# Tuning a nanobody against a cofactor biosynthesis protein

The starting design is a 120-residue nanobody that lays its third binding loop, CDR3, alongside a strand of its target, a bacterial dinitrogenase iron-molybdenum cofactor biosynthesis domain-containing protein. Every structure and outcome here comes from computation, not laboratory measurement.

Target sequence: MKIGLLCDALGYKLMGAENAGHVKIYTIEDGALHEEEVKRIGDTGKLDVLIGKTMSESVVNSVDADIYLLSGADWVIKALEGYVMGTENMKKYRR

Starting binder: QVQLQESGGGLVQAGGSLRLSCAASGSIGNVLQEGWYRQAPGKQRELLASIDDDGDTKYADSVKDRFTISRDNAKNTVYLQINSLKPEDTAVYYCNSFRRIGDRERRLYWGQGTQVTVSS

This is the structural model for those sequences.
Amino acid sequence: MKIGLLCDALGYKLMGAENAGHVKIYTIEDGALHEEEVKRIGDTGKLDVLIGKTMSESVVNSVDADIYLLSGADWVIKALEGYVMGTENMKKYRR
Amino acid sequence: QVQLQESGGGLVQAGGSLRLSCAASGSIGNVLQEGWYRQAPGKQRELLASIDDDGDTKYADSVKDRFTISRDNAKNTVYLQINSLKPEDTAVYYCNSFRRIGDRERRLYWGQGTQVTVSS
């Protein structure tokens, strides 16, 4: 399972689609999460989940993933924790 | 390699209180976030409370006035104080711990659960 988070170029700040050029990717296997390198939007390959503060049509069309919106987190790692733990109120994006 | 053990459950009358404990042992790593959940028969597991490595807490609206999460880092134990118990609080209570165990590796661990039964 691969989780992507819309982010800045360094992979620290969670961003909306209007400001994001990159995606931070985590691979989850058997409860273990492995951090991958930051990639540009469009270079991510297949993702199972994409999280961002906001979405755009161009980002939605560039991925085949379940998409969630989280406006309340400023940091990639906190959004990741919120998804994994179920501790954040995320809104599923409807295509 | 981390093992979580819940304790402190049991039978209690409505209006009573319990303190649940979740003790971690083994090769521990760094705590990122810990949580308490419950599951009643025929229902989905629900988040009750969480505490992160900065000490920030979150609570489900249904319990936020009655439940308090806390952590003792020296004992590697997270607690849930559950007050003013009602029969609808009857469930198996679970803890979990999200930890960093390597440079690029994180892992989520679950306890096996402790039963809380509230009689009217």
């Amino acid at each position: 399972m691969k989780i992507g988070l819309l982010c800045d170029a360094l992979g620290y700040k969670l961003m909306g689609a209007e400001n994001a050029g990159h995606v931070k990717i985590y691979t989850i296997e058997d409860g273990a999460l492995h951090e991958e390198e930051v990639k540009r939007i469009g270079d991510t390959g297949k993702l199972d989940v994409l999280i961002g503060k906001t979405m755009s049509e161009s980002v939605v069309n560039s991925v085949d993933a379940d998409i969630y919106l989280l406006s309340g987190a400023d940091w990639v790692i906190k959004a990741l924790e919120g998804y994994v733990m179920g501790t954040e109120n995320m809104k599923k994006y409807r295509r | 390699q981390v093992q979580l053990q819940e304790s402190g459950g049991g039978l209690v009358q409505a209006g009573g209180s319990l303190r649940l404990s979740c003790a971690a042992s083994g090769s521990i790593g760094n705590v990122l976030q810990e949580g308490w959940y419950r599951q009643a028969p025929g229902k989905q597991r629900e988040l009750l409370a969480s505490i992160d490595d900065d000490g920030d807490t979150k609570y489900a609206d249904s319990v936020k006035d009655r439940f308090t999460i806390s952590r003792d880092n020296a004992k590697n134990t997270v607690y849930l104080q559950i007050n003013s118990l009602k029969p609808e609080d009857t469930a198996v209570y679970y803890c979990n711990s999200f930890r960093r165990i390597g440079d690029r590796e994180r892992r989520l661990y679950w306890g096996q659960g402790t039963q809380v039964t509230v009689s009217s």

Numbering runs sequentially along each chain, without an antibody scheme. Binder Arg104, Arg106 and Leu108 form backbone hydrogen bonds with target Glu35, Leu33 and Gly31, while binder Phe98 nestles between that strand and a helix. In CDR2, Asp52 and Asp53 pair with target Lys78, and Lys58 with target Glu88. Each candidate modifies the best design so far, the current lead.

## S50L

Does S50L hurt binding?

Prediction: Yes, it hurts badly.

Binder Ser50, in CDR2, only grazes target Thr87. With leucine there, no reliable binding arrangement emerges, perhaps because the larger side chain lacks room. Serine stays.

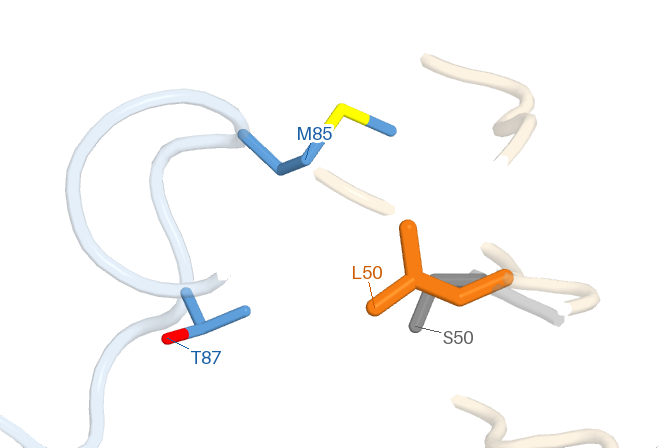
S50L, with the old side chain in gray, the new one in orange, and target Met85 and Thr87 in blue. Only one of the repeated predictions is pictured each time, with dashes for its possible hydrogen bonds; some don't hold up in repeat predictions, and the text doesn't count them.

## R107S

Is R107S likely to improve, impair or maintain binding?

Prediction: It likely impairs binding severely.

In CDR3, Arg107 hydrogen-bonds to the backbone of target Asp30 and rests against Ala32. The serine candidate cannot be placed with confidence. Serine may be too short to cover this target surface, and it is dropped.

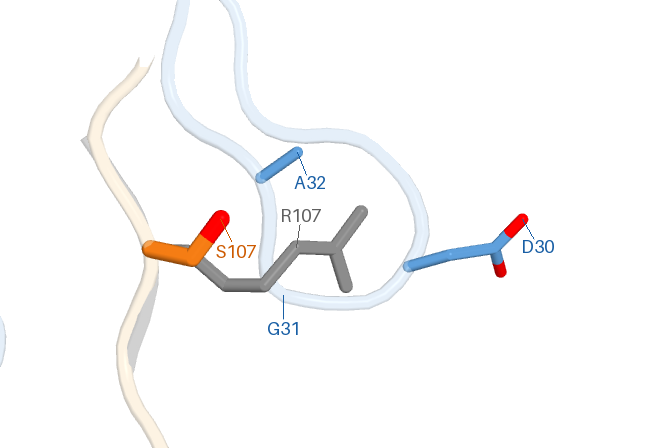
R107S overlaid on the earlier design's pose, with target Asp30, Gly31 and Ala32.

## F98Y

How would binding shift if the binder took on F98Y?

Prediction: It would likely weaken sharply.

Binder Phe98 sits among target Leu33, Glu81, Val84 and Met85. Tyrosine adds only a hydroxyl, yet the binder's placement becomes uncertain. Burying a polar group in this mostly greasy pocket is probably costly, and phenylalanine remains.

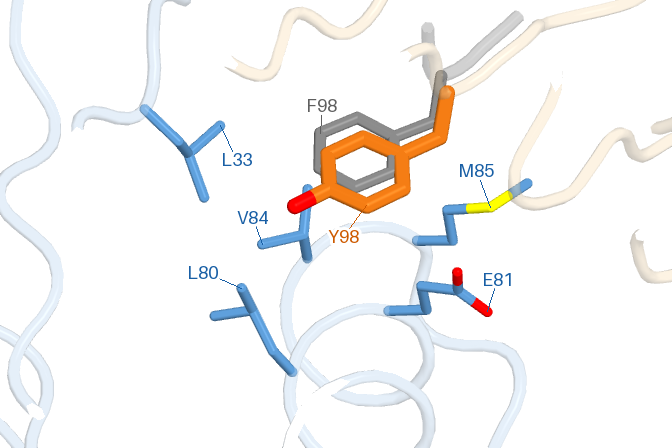
F98Y among target Leu33, Leu80, Glu81, Val84 and Met85.

## R104E

How does R104E change binding?

Prediction: It erodes binding heavily.

Binder Glu104 still lies against target Glu35 but loses the backbone hydrogen bond that arginine makes there. A negative charge plausibly suits the target's acidic run of Glu35, Glu36 and Glu37 poorly. The current lead keeps arginine.

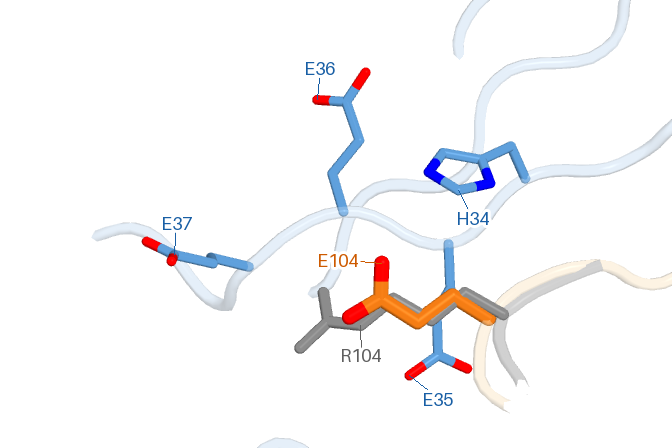
R104E beside target His34, Glu35, Glu36 and Glu37.

## L32F

Does L32F hurt binding?

Prediction: No, binding is essentially unchanged.

Leu32, in CDR1, just brushes target Glu81. Phenylalanine makes fuller contact, and binder Gln33 settles against target Thr87. The added contact brings no clear benefit, so the replacement is not kept.

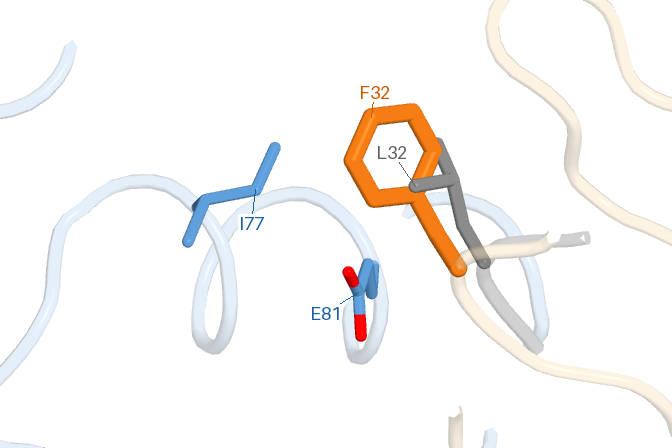
L32F near target Ile77 and Glu81.

## L32I and R106L

Are L32I and R106L together likely to improve, impair or maintain binding?

Prediction: They likely impair it.

Binder Ile32 leans more fully on target Glu81. Binder Leu106 keeps the backbone bond to target Leu33 and meets Tyr26, but gives up arginine's salt bridge to Glu35 and its contact with Ile77. Binder Arg100 pairs with Glu35 instead. The losses at 106 may be responsible, though neither replacement is tested alone. Both are discarded.

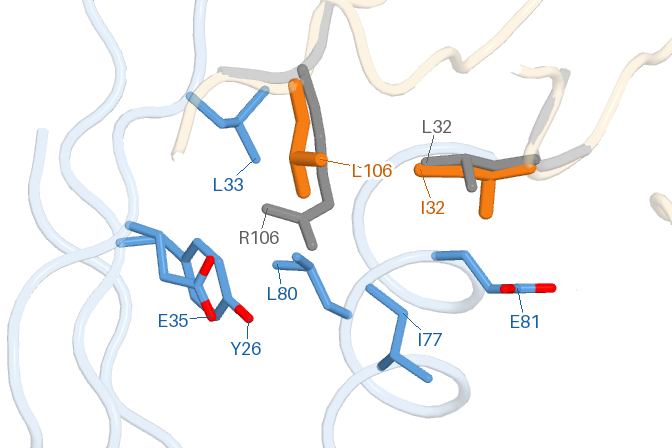
L32I and R106L with target Tyr26, Leu33, Glu35, Ile77 and Glu81.

## L108F

How would binding shift with L108F?

Prediction: It would likely become much weaker.

Binder Leu108 bonds to the backbone of target Gly31 and touches Val84. Phenylalanine preserves both interactions and also presses on target Ile28, Gly31 and Leu33. These richer contacts do not explain the decline. Leucine stays.

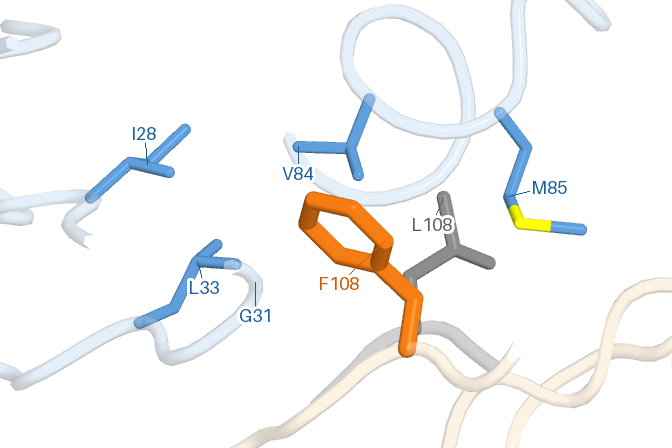
L108F with target Ile28, Gly31, Leu33 and Val84.

## D103E

What does D103E do to binding?

Prediction: It boosts binding.

Neither aspartate nor the longer glutamate at this CDR3 position makes lasting contact with the target. Binder Gln33 gains contact with target Thr87, but that also happens with L32F to no advantage, so the cause is unclear. This candidate becomes the current lead.

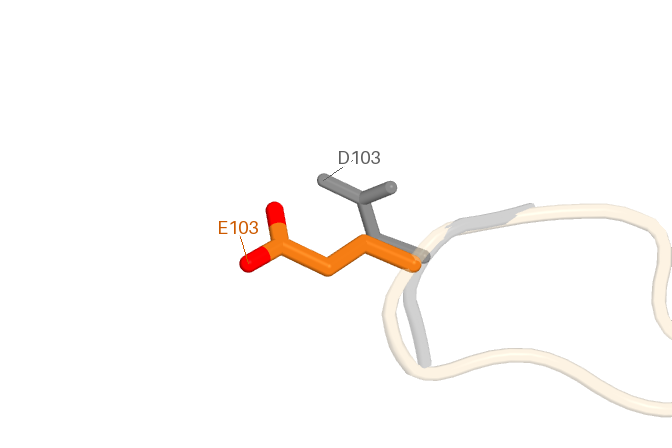
D103E, with no target residue close enough to draw.

## F98I

Does F98I hurt binding?

Prediction: Yes, severely.

Isoleucine is hydrophobic too, but swapping it for the binder ring that touches target Leu33, Glu81, Val84 and Met85 leaves no convincing complex. Together with F98Y, this suggests a pocket suited to a flat, nonpolar ring. Phe98 is retained.

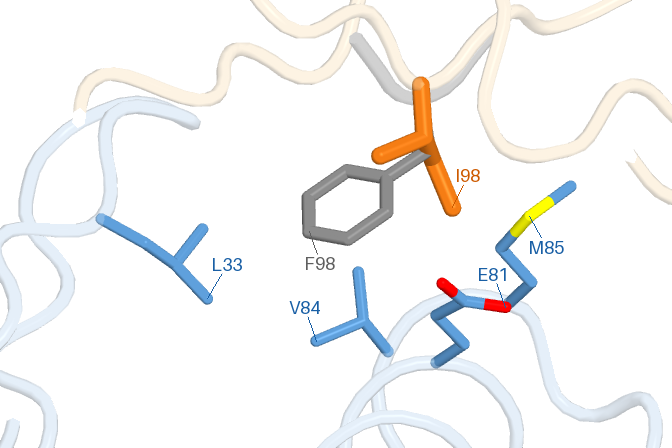
F98I overlaid on the earlier design's pose, with target Leu33, Glu81, Val84 and Met85.

## D52K

Should we expect D52K to improve, impair or maintain binding?

Prediction: It likely impairs binding greatly.

Binder Asp52 forms a salt bridge with target Lys78. Lysine loses it and only skims target Glu81 and Glu88. Placing a positive charge near Lys78 probably turns attraction into repulsion, and the replacement is rejected.

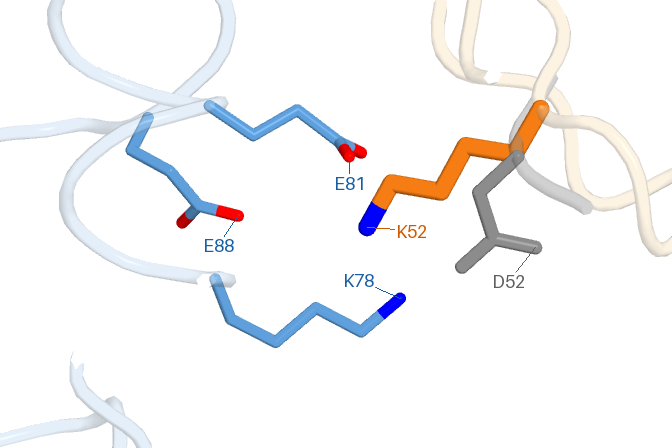
D52K with target Lys78, Glu81 and Glu88.

## E105D and R107H

How would binding shift if the binder took on E105D and R107H?

Prediction: It would probably strengthen.

In the current lead's CDR3, Glu105 hardly reaches target Leu33 and His34, whereas the shorter Asp105 hydrogen-bonds to His34. Binder His107 gives up the bond to target Asp30 but covers Gly31 and Ala32, perhaps supplying bulk that serine lacks.

Elsewhere, binder Arg104 adds a hydrogen bond to the backbone of target Glu35. Binder Gln33 loses a bond to target Glu81 and its packing against Thr87, and binder Asp52 loses its salt bridge. Neither replacement can take sole credit, and both carry forward.

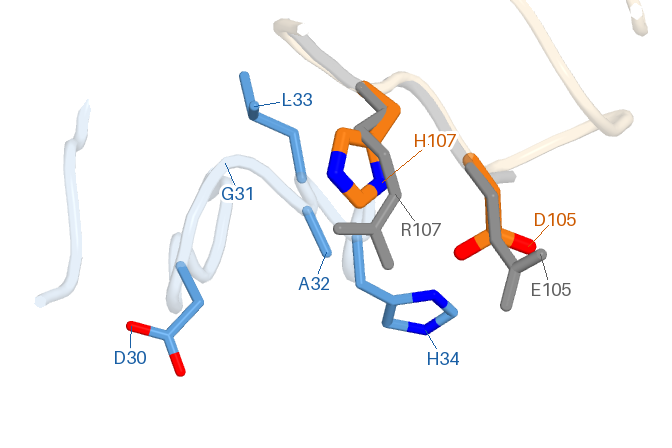
E105D and R107H along target Asp30, Gly31, Ala32, Leu33 and His34.

## D105I

Briefly, how does D105I change binding?

Prediction: It erodes binding.

Binder Ile105 touches target His34, but its side chain cannot hydrogen-bond as aspartate does. Binder Arg104 also loses its added bond to the backbone of target Glu35. A polar partner seems to suit His34 better, and Asp105 stays.

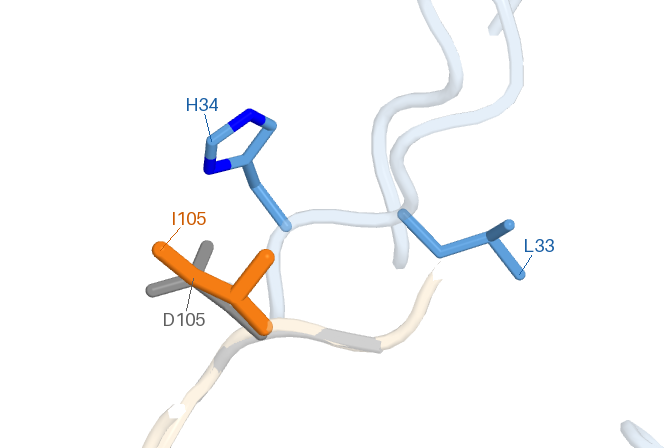
D105I beside target Leu33 and His34.

## R104N

Does R104N hurt binding?

Prediction: Yes, it does.

Binder Asn104 keeps the backbone pairing with target Glu35 but loses arginine's salt bridge, packing and additional hydrogen bond there. Alongside R104E, this points to a preference for positive charge beside the acidic stretch. Arginine remains.

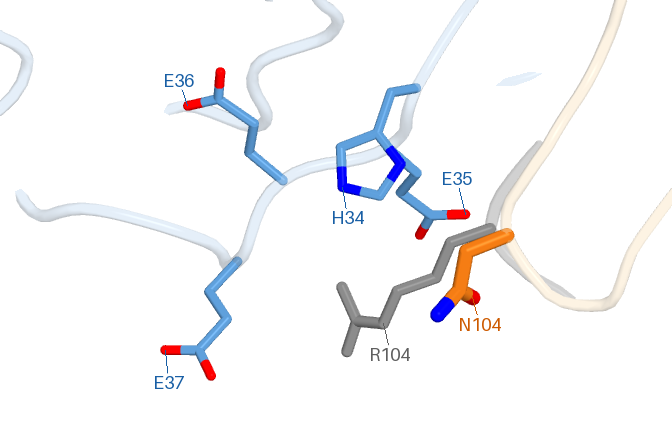
R104N beside target His34, Glu35, Glu36 and Glu37.

## R106I

Is R106I likely to improve, impair or maintain binding?

Prediction: It likely impairs binding drastically.

Binder Arg106 pairs with the backbone of target Leu33 while reaching both Glu35 and Ile77. With isoleucine, no dependable fit appears. A short, branched hydrocarbon probably cannot serve both the charged neighbor and the greasy one, and the candidate is dropped.

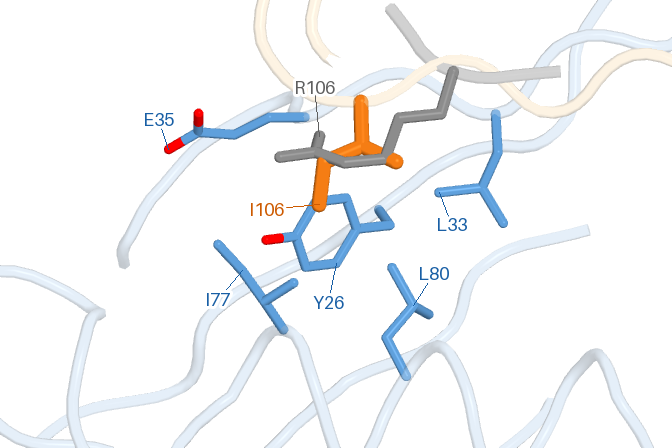
R106I with target Tyr26, Leu33, Glu35, Ile77 and Leu80.

## R106Y

How would binding shift with R106Y?

Prediction: It would probably strengthen.

Binder Tyr106 keeps the backbone bond to target Leu33 and the contact with Ile77, adds packing against Tyr26, and exchanges the Glu35 salt bridge for a hydrogen bond. Reach and a polar tip therefore seem to matter more than charge.

Binder Leu32 also settles against target Ile77 and Glu81, and binder Gln33 regains its bond to Glu81. Binder Asn96 loses touch with target Met85, and binder Arg104 loses its extra bond to the Glu35 backbone. This candidate becomes the current lead.

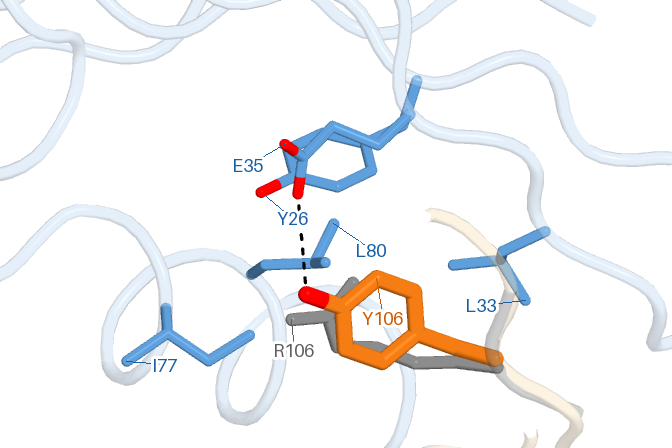
R106Y with target Tyr26, Leu33, Glu35, Ile77 and Leu80.

## L108T

What does L108T do to binding?

Prediction: It erodes binding severely.

In the current lead, Leu108's only steady contact is its backbone bond to target Gly31. Threonine could in principle make that bond too, yet the binder finds no trustworthy position, so the contacts leave this result unexplained. Leucine is kept.

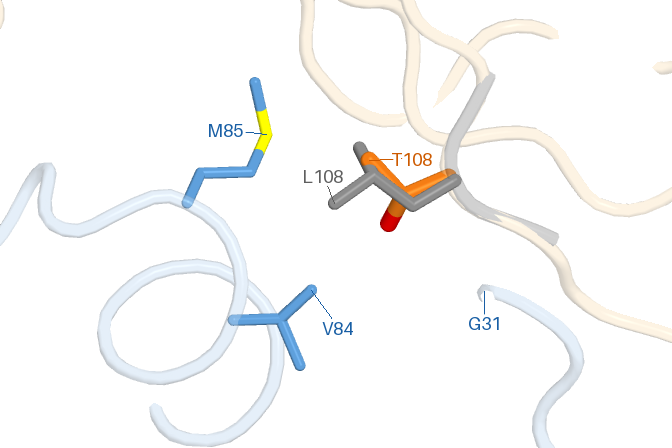
L108T overlaid on the earlier design's pose, with target Gly31, Val84 and Met85.

## L32H and D52S

Do L32H and D52S together hurt binding?

Prediction: No, binding is essentially unchanged.

Binder His32 trades packing against target Ile77 and Glu81 for a hydrogen bond to Glu81. Binder Asp52's salt bridge to target Lys78, present again in the current lead, fades to a glancing contact with serine. Binder Phe98 loses contact with target Leu80, and binder Tyr106 its bond to target Glu35.

The salt bridge may be dispensable, or the replacements may offset each other. Neither is adopted.

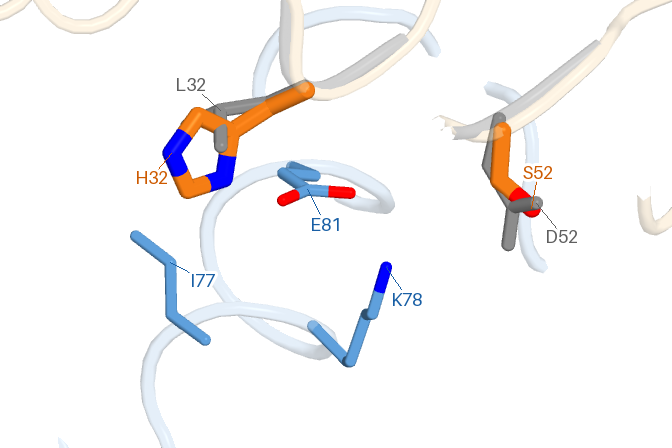
L32H and D52S with target Ile77, Lys78 and Glu81.

## D105E

Is D105E likely to improve, impair or maintain binding?

Prediction: It likely maintains binding.

Binder Glu105 keeps the hydrogen bond to target His34 and also rests against it. Either acid appears to serve. This hints that His107 drives the earlier paired gain, although position 106 has since changed. Asp105 stays.

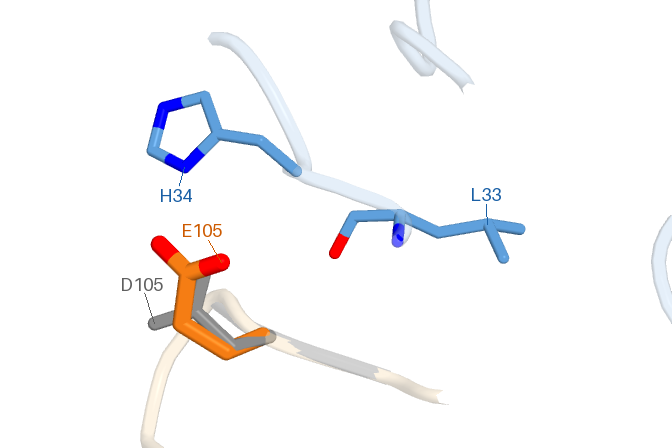
D105E beside target Leu33 and His34.

## The final design: D103E, E105D, R106Y and R107H

The best design carries these four replacements, all in CDR3. It is predicted to bind far better than the starting nanobody, and its interface is modelled with confidence.

Final binder: QVQLQESGGGLVQAGGSLRLSCAASGSIGNVLQEGWYRQAPGKQRELLASIDDDGDTKYADSVKDRFTISRDNAKNTVYLQINSLKPEDTAVYYCNSFRRIGERDYHLYWGQGTQVTVSS

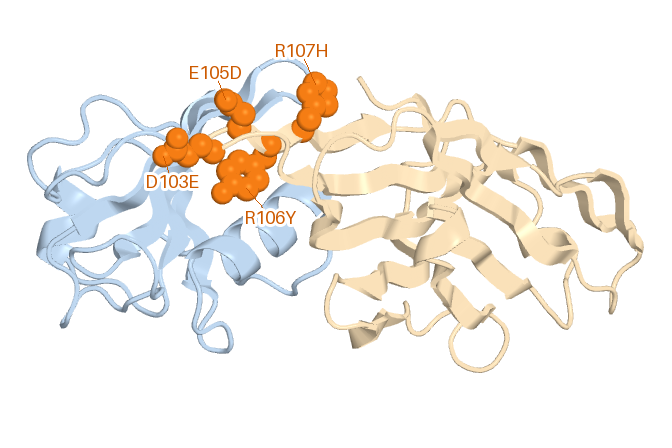
The final complex, with the target in pale blue, the binder in pale orange, and side chains that differ from the start as orange spheres.

## What this target wants

The predictions favor a CDR3 whose backbone pairs with target Gly31, Leu33 and Glu35, supported by binder Phe98 in the pocket between strand and helix. Along that loop, they favor arginine at 104 beside the target's acidic stretch, an acid at 105 to hydrogen-bond with target His34, and tyrosine at 106 to reach target Tyr26, Glu35 and Ile77. Histidine appears to suit 107, and leucine is the best option tried at 108.

Outside CDR3, binder Gln33, Tyr37, Leu47 and Lys58 meet the target around Met85, Thr87 and Glu88, and binder Asp53 pairs with target Lys78, though none of these positions is varied. Binder position 32 seems comparatively tolerant.

On the binder, the predictions argue against bulk at 50, positive charge at 52, an added hydroxyl or a lost ring at 98, and removing or reversing the charge at 104. They also disfavor purely aliphatic side chains at 105 and 106, a small serine at 107, and either phenylalanine or threonine at 108.